The target is bacterial 3-dehydroquinate dehydratase.

Target sequence: MKVLIIHGPNMNLLGKHSQARLTLDKLNRSIRRFSREQSIQIKIFQTHDEAKVVTLLQRNRNKVDGVIISLGSWHPYAYTLLDTLKLINLPYRVVENKIIAKQYIEKTIFKLKNIIQNEDFEKAYIQGIKQVLNQ

Starting nanobody, numbered sequentially along the chain: QVQLVESGGGLVQPGGSLRLSCAASGSIAALSKVGWYRQAPGEQRESVASMVGLHLILYADSVKGRFTISRDNAKNTVALQMNSLKPEDTAVYYCHAVSPRGHKRYAYWGQGTQVTVSS

Predicted structure:
Amino acid sequence: MKVLIIHGPNMNLLGKHSQARLTLDKLNRSIRRFSREQSIQIKIFQTHDEAKVVTLLQRNRNKVDGVIISLGSWHPYAYTLLDTLKLINLPYRVVENKIIAKQYIEKTIFKLKNIIQNEDFEKAYIQGIKQVLNQ
Amino acid sequence: QVQLVESGGGLVQPGGSLRLSCAASGSIAALSKVGWYRQAPGEQRESVASMVGLHLILYADSVKGRFTISRDNAKNTVALQMNSLKPEDTAVYYCHAVSPRGHKRYAYWGQGTQVTVSS
């Protein structure tokens, strides 16, 4: 089983400008630990470029079993990403920190049933992986 | 192709137990996912319990601690032990499996077995 994981805008700065203790490196270590424990293959990317995400989704559409994506500020506007996810028809979950993403999720174009929110970002990602692999 | 046949459904009182069994026509060791779904009248089919890959076992929150999924690769069977049954567990239960075929997931379903929890 293989999962594509995409960290969206500003995730590279997680924990570097706030009192939050979680950094992207720590988040990725937790994800990789879980995946090794469950014998799940993963690919992890971080980008600010929506077009790169579209390309990654298309190139991997026949190579992965599910997609985990954090959208952040893309929530109200990422029609191209949403259309791509519908076309490739892979299981996916949007994962967000409930506190950080609150304002963006209020204006999201994505269906709430596909969005996982948690105050603990690590739990949101792990729950997302579980849900996409159980589709 | 894999064929899945469920057994063990029936009528049971609240607080009772049932054990569902699913027999597969092929080796379940080659399957990337085996599990159980249920569908209550007027509701969507939902995942109850799954075994994904080698180590990942998943339960719906509503059944955690009450239901246990297991598999016997030698007998090509998947079982669901259901304890402390509640009226809300009343549904048709389906055996489900997924096998990879090239780059595609190939899903298999049983015909379903009725579980009714009523006094």

Binding has not been measured here; all structures and outcomes are computed predictions.

The first mutant carries L54I in the binder's CDR2, where the leucine rests against target S39. Against the starting design, our initial reference, it is predicted to bind about equally well and is not kept. The isoleucine makes no lasting contact, which suggests that the leucine's packing contributes little.

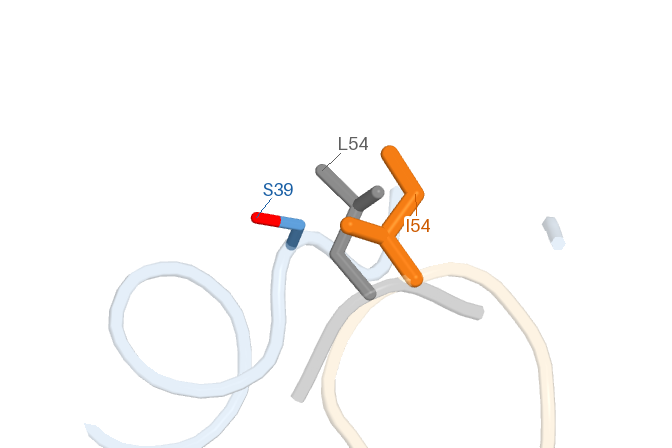
L54I beside target S39, with the old side chain in gray, the new one in orange and the target in blue. Throughout, dashed lines are the polar contacts of just the one model drawn; the text counts only contacts that most of the models share.

The next mutant combines S32I and K33L in CDR1 with H103T in CDR3. Binder S32 touches target M1, K33 packs against and hydrogen-bonds to target N134, and H103 touches target N62. In silico, the combination should lower affinity, and it is dropped. The binder can no longer be placed reliably. Leucine cannot replace the lysine's hydrogen bonds, but any of the substitutions could be responsible.

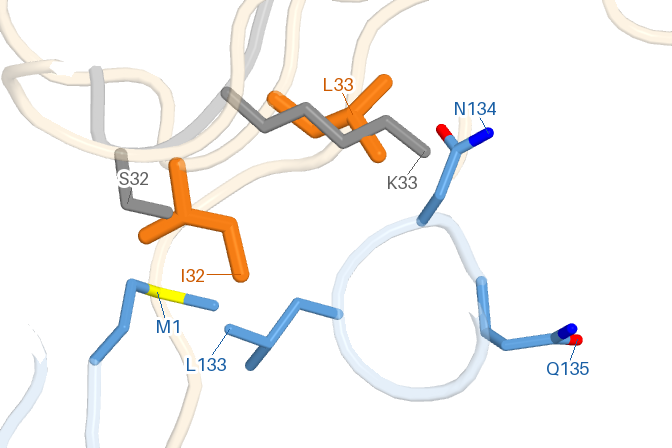
K33L and S32I with target M1, L133, N134 and Q135.

S32L alone enlarges the serine that lies against target M1. The prediction flags little change in affinity, so the reference stands. Leucine still touches only M1. Elsewhere, binder R105 trades its hydrogen bond to target Q135 for a salt bridge with target D65, and binder K33 loses its packing on target N134; these changes may offset one another.

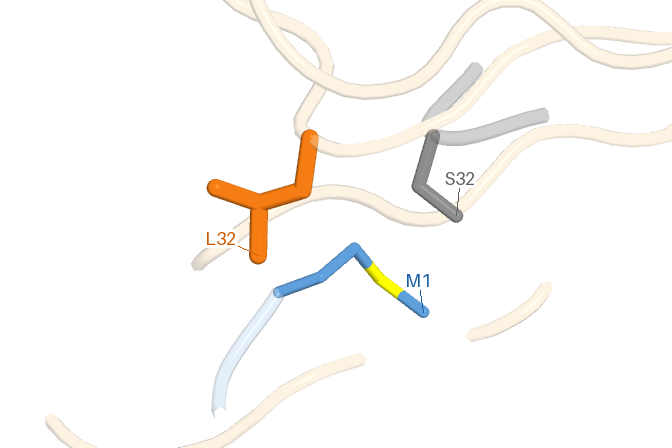
S32L beside target M1.

K33M replaces the lysine that hydrogen-bonds to both the backbone and the side chain of target N134. Compared with the reference, this is predicted to give a far poorer binder, and lysine stays. No dependable binding mode emerges. Methionine has a similar shape but no charged amino group, so that group is probably what this polar end of the target chain requires.

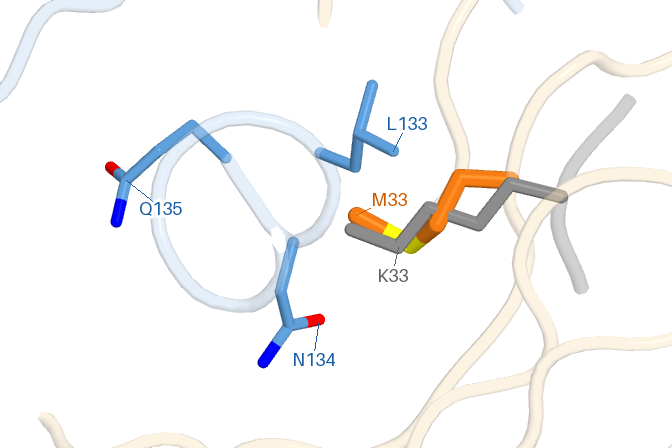
K33M with target L133, N134 and Q135.

In CDR3, R105L removes an arginine that hydrogen-bonds to the backbone of Q135, the target's terminal residue. Computed affinity falls sharply, and the substitution is discarded. The complex has no well-defined arrangement. A likely reason is that leucine offers neither the reach nor the positive charge suited to the chain end and the nearby target D65.

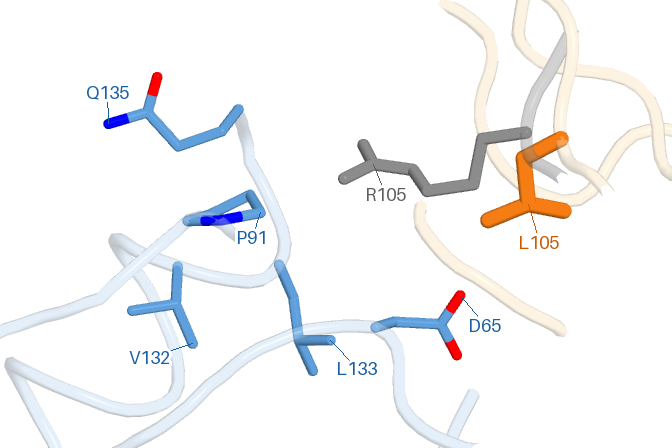
R105L laid onto the reference pose, with target D65, P91, V132, L133 and Q135.

L58F puts an aromatic ring in CDR2, where leucine lies against target K130 and N134. The forecast is for essentially the same affinity, and leucine is retained. Phenylalanine keeps both partners, so the site seems to tolerate extra bulk. Binder V52 and R105 gain packing while binder K33 and L56 give up some hydrogen bonding, perhaps an even exchange.

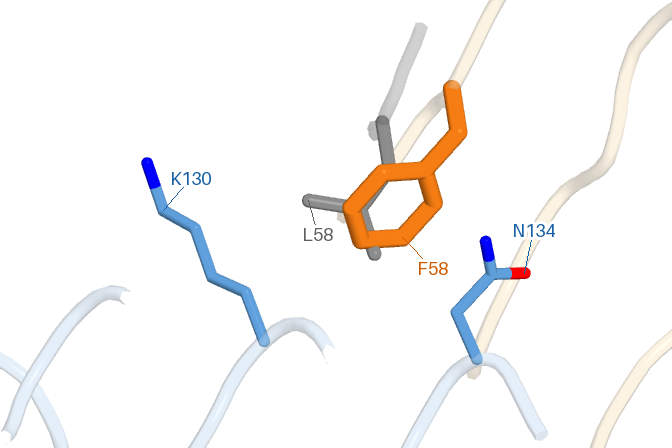
L58F with target K130 and N134.

S32F returns to the CDR1 serine beside target M1. Relative to the reference, the mutant is predicted to be a better binder, and it becomes the new reference. The ring covers M1 and also reaches target D65, which neither serine nor leucine does; that wider contact may explain the gain. Binder L56 meanwhile exchanges a backbone hydrogen bond to target Q38 for packing on target L133.

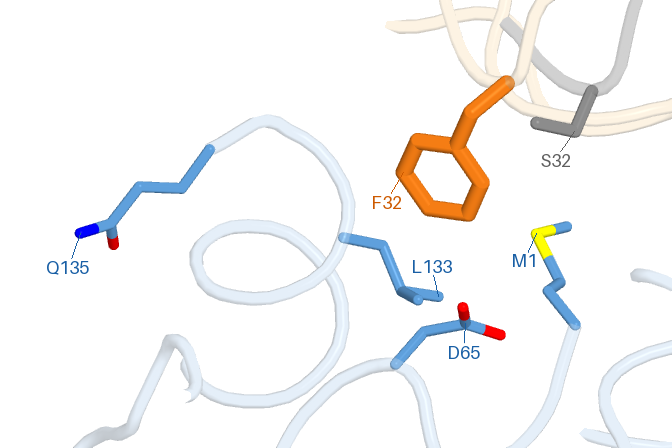
S32F with target M1, D65, L133 and Q135.

G53S adds a side chain to a CDR2 glycine that only grazes target M1. In silico, this should lower affinity greatly, and it is not kept. The serine hydrogen-bonds to the backbones of target M1 and S39, but the binder shifts. Its F32 leaves target D65, and its K33 swaps hydrogen bonding with target N134 for the backbone of target L133. In this setting, the new bonds apparently cost more than they return.

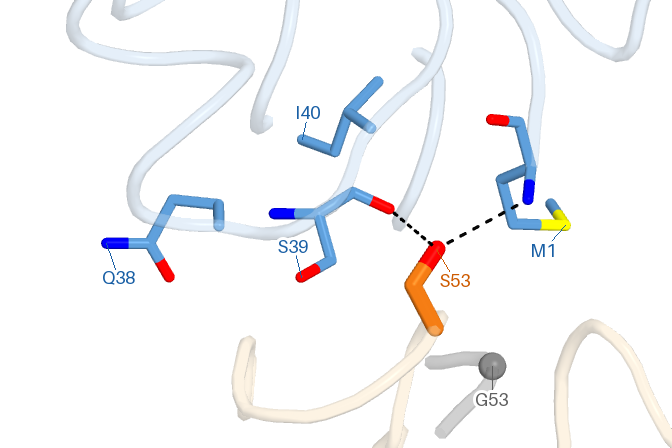
G53S with target M1, Q38, S39 and I40.

P100I replaces a CDR3 proline that has no stable contact with the target. The prediction flags a gain in affinity, and this mutant takes over as the reference. Isoleucine merely brushes target D65, but binder H103 now packs against target N62 and hydrogen-bonds to its backbone. Removing proline's backbone constraint may let the loop settle more favorably.

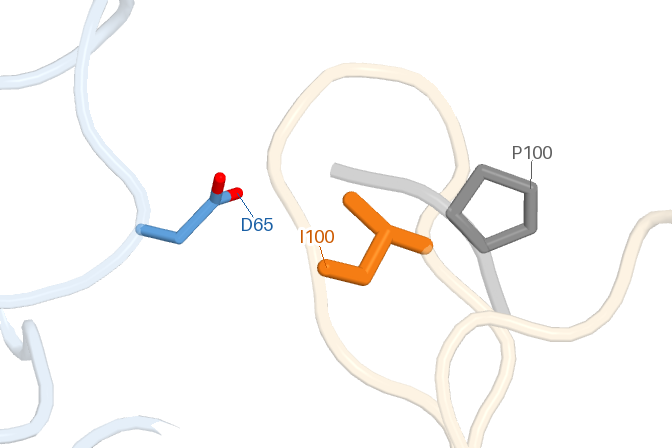
P100I beside target D65.

F32W in CDR1 comes together with V52Y, G53V and L56F in CDR2. In the reference, F32 contacts target M1, D65 and L133; V52 contacts target M1 and L133; G53 grazes M1; and L56 meets target Q38 and L133. The result is predicted to be a much poorer binder and is set aside. It has no reliable pose. Every substitution adds bulk around the same patch, so crowding is plausible, though no single culprit is isolated.

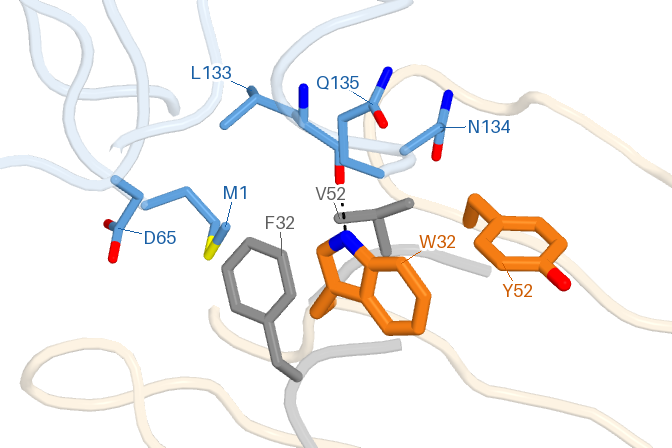
F32W and V52Y with target M1, D65, L133, N134 and Q135.

Another mutant changes each CDR, with F32A, S50N and V98K. Binder F32 covers target M1, D65 and L133, S50 hydrogen-bonds to target N134, and V98 lightly touches target Q135. By computation, the set should raise affinity, and all of it passes into the reference. The binder repositions, with A32 and K98 against target M1 and N50 hydrogen-bonded to N134. Binder K33 leaves N134 to pack on M1 and bond to the backbones of target L133 and Q135. The gain may belong to this new arrangement as a whole, which manages without the ring at position 32.

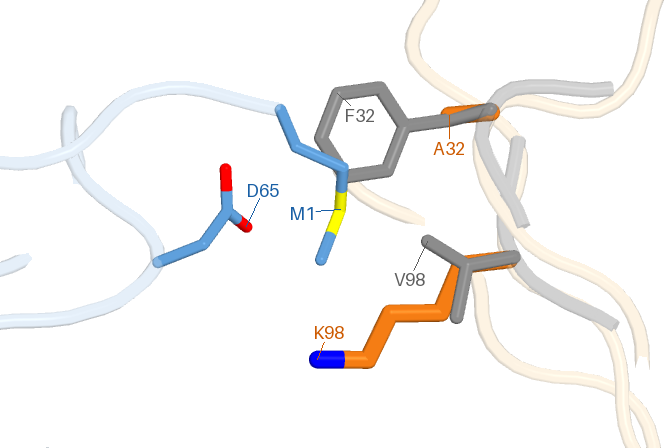
F32A and V98K with target M1 and D65, the old binder laid onto the new pose.

V52Y, I100Y and R105V are tried together. Binder V52 sits against target M1 and L133, and I100 skims target M1 and D65. Binder R105 now forms a salt bridge with D65 and hydrogen-bonds to the backbone of target K63. A large affinity loss is forecast, so the reference holds. No convincing docking is found. Valine cannot make the arginine's polar contacts, and the tyrosines may also be too large.

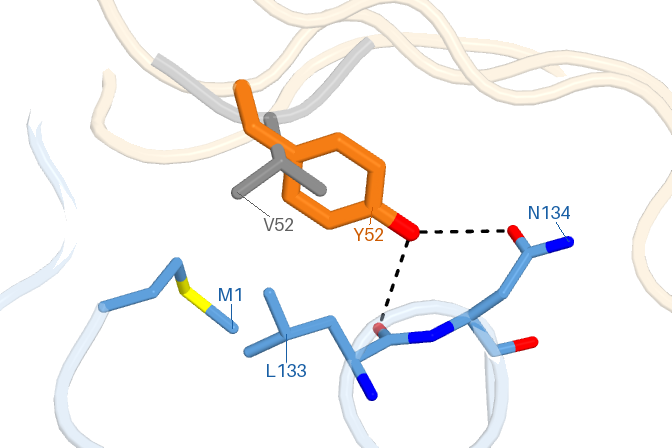
V52Y with target M1, L133 and N134.

G53S is now made in the repositioned binder, whose glycine has no persistent target contact. Against this reference, predicted binding is about unchanged, and glycine is retained. Serine hydrogen-bonds to the backbone of target Q38 and touches target S39. Possibly cancelling that benefit, binder A32 and V52 lose target M1, and binder L56 loses its backbone bond to Q38. Compare the earlier G53S mutant: a substitution's effect depends on its background.

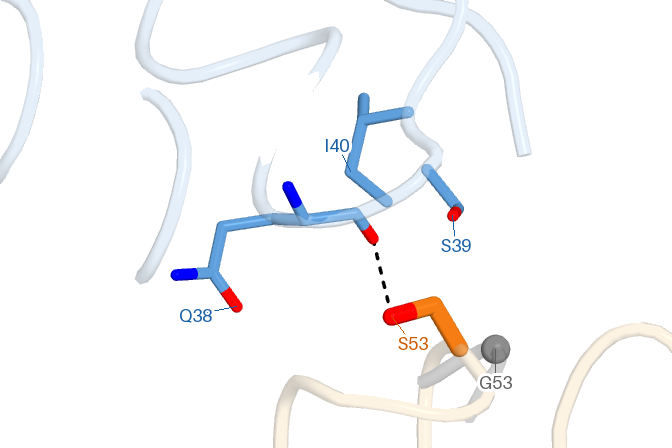
G53S with target Q38, S39 and I40.

N50S restores the original CDR2 serine where asparagine hydrogen-bonds to target N134. In silico, the reversal should weaken binding, so N50 stays. Serine also bonds to N134, and binder R105 even gains contact with target V64, so the contacts alone do not explain the loss. The longer amide may offer better geometry. This mutant does isolate a preference for asparagine in the current pose.

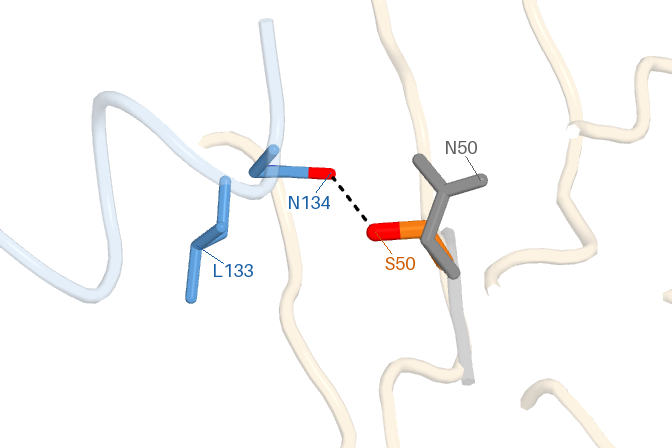
N50S with target L133 and N134.

N50S next appears alongside A30S in CDR1, H55G in CDR2 and K104D in CDR3. Binder N50 bonds to target N134, H55 brushes target E37 and Q38, and A30 and K104 have no steady partners. The prediction flags a steep drop in affinity, and nothing is kept. Contacts change little: S50 still bonds to N134, G55 grazes Q38, and S30 and D104 remain unengaged. Beyond the cost of N50S, a looser CDR2 or a less positive CDR3 might contribute.

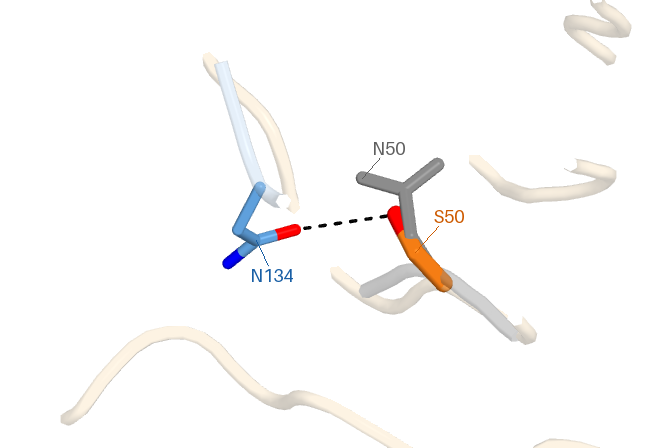
N50S beside target N134.

Y59L in CDR2 is combined with K98I and R105M in CDR3. Binder Y59 just reaches target N134, K98 lies on target M1, and R105 engages target K63 and D65. The mutant is predicted to bind far more poorly than the reference and is rejected. Its placement is uncertain. Loss of positive charge near D65 is a reasonable explanation, consistent with the other mutants that make position 105 hydrophobic.

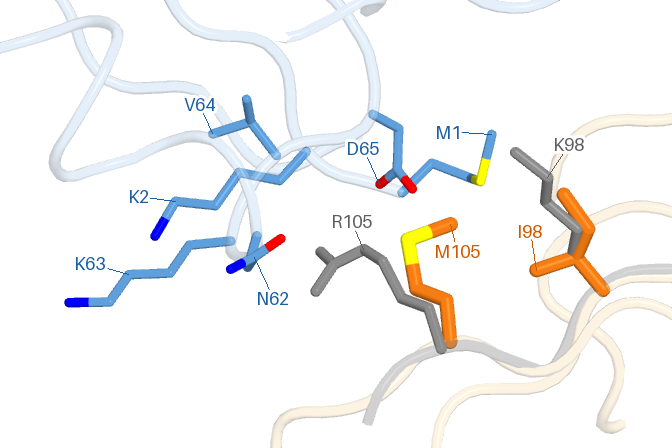
R105M and K98I laid onto the reference pose, with target M1, K2 and N62 through D65.

Now consider H55L, L58T and K98M. Binder H55 skims target E37 and Q38, L58 packs across target K130, L133 and N134, and K98 touches target M1. Modelled affinity falls a long way, and the reference is unchanged. L55 and M98 keep their predecessors' contacts. T58 gains a hydrogen bond to N134 but loses K130 and L133, and binder A32 loses M1. Reduced hydrophobic packing, the missing charge at position 98, or both could be responsible.

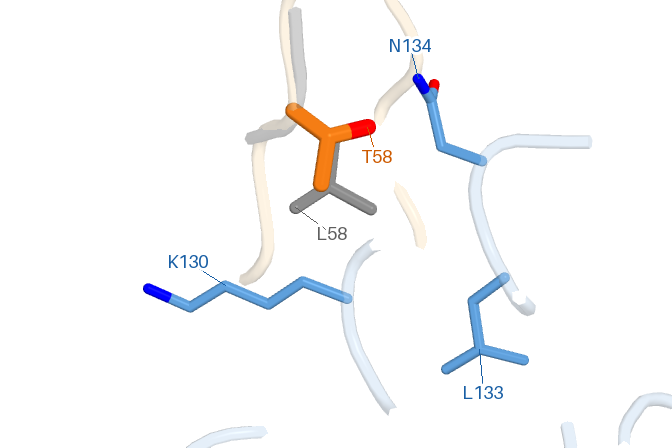
L58T with target K130, L133 and N134.

G53S, L54K and H55N in CDR2 are joined by A107P in CDR3. Of the old residues, only H55 touches the target with any consistency, lightly, at E37 and Q38. The prediction flags an affinity gain, and the mutant becomes the reference. Binder S53 hydrogen-bonds to the backbone of target Q38, and both S53 and K54 pack on target S39. Binder N55 bonds to S39 and the backbone of E37, while P107 makes no stable contact. The polar network plausibly outweighs the loss of binder L56's backbone bond to Q38 and V52's contact with target M1, although no substitution can be credited alone.

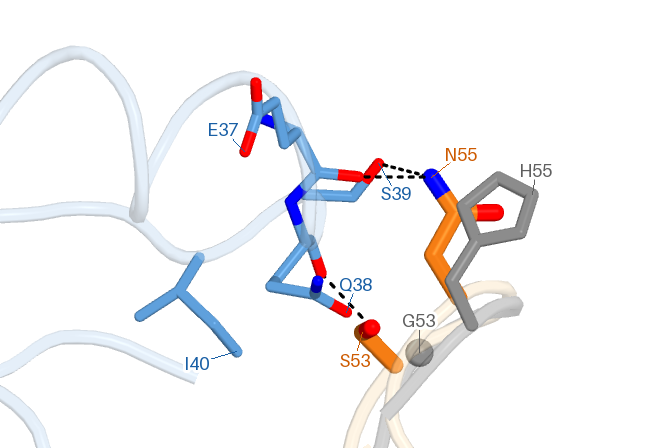
H55N and G53S with target E37, Q38, S39 and I40.

This mutant is the best design overall, with a confidently modelled interface and far better predicted binding than the start. It carries S32A, S50N, G53S, L54K, H55N, V98K, P100I and A107P.

Final sequence: QVQLVESGGGLVQPGGSLRLSCAASGSIAALAKVGWYRQAPGEQRESVANMVSKNLILYADSVKGRFTISRDNAKNTVALQMNSLKPEDTAVYYCHAKSIRGHKRYPYWGQGTQVTVSS

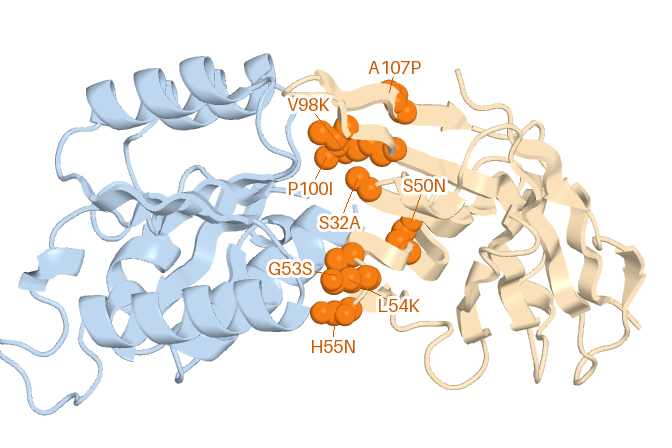
The final complex, with the target in pale blue, the binder in pale orange and side chains that differ from the start as orange spheres.

For this target, the predictions favor long, positively charged side chains facing its chain end and D65. Binder K33 bonds to the backbones of target L133 and Q135, while binder K98 and R105 form salt bridges with D65. Target N134 and Q135 also take hydrogen bonds from the binder's framework, at S47 and Y37 respectively, and N134 is better served by asparagine than serine at binder position 50.

The favored packing uses aliphatic side chains: binder A32 and I100 on target M1, V52 and L58 on target L133, and L56 on target Q38 and I40. Small polar residues at binder positions 53 and 55 suit target E37 through S39, at least when introduced along with K54 and P107.

The predictions argue against hydrophobic replacements for binder K33 or R105. Less directly, from combined substitutions, they discourage piling bulk around target M1 and L133, shortening binder L58, or removing positive charge from CDR3. They also disfavor adding a hydrogen bond at the expense of the contacts that already hold the binder in place.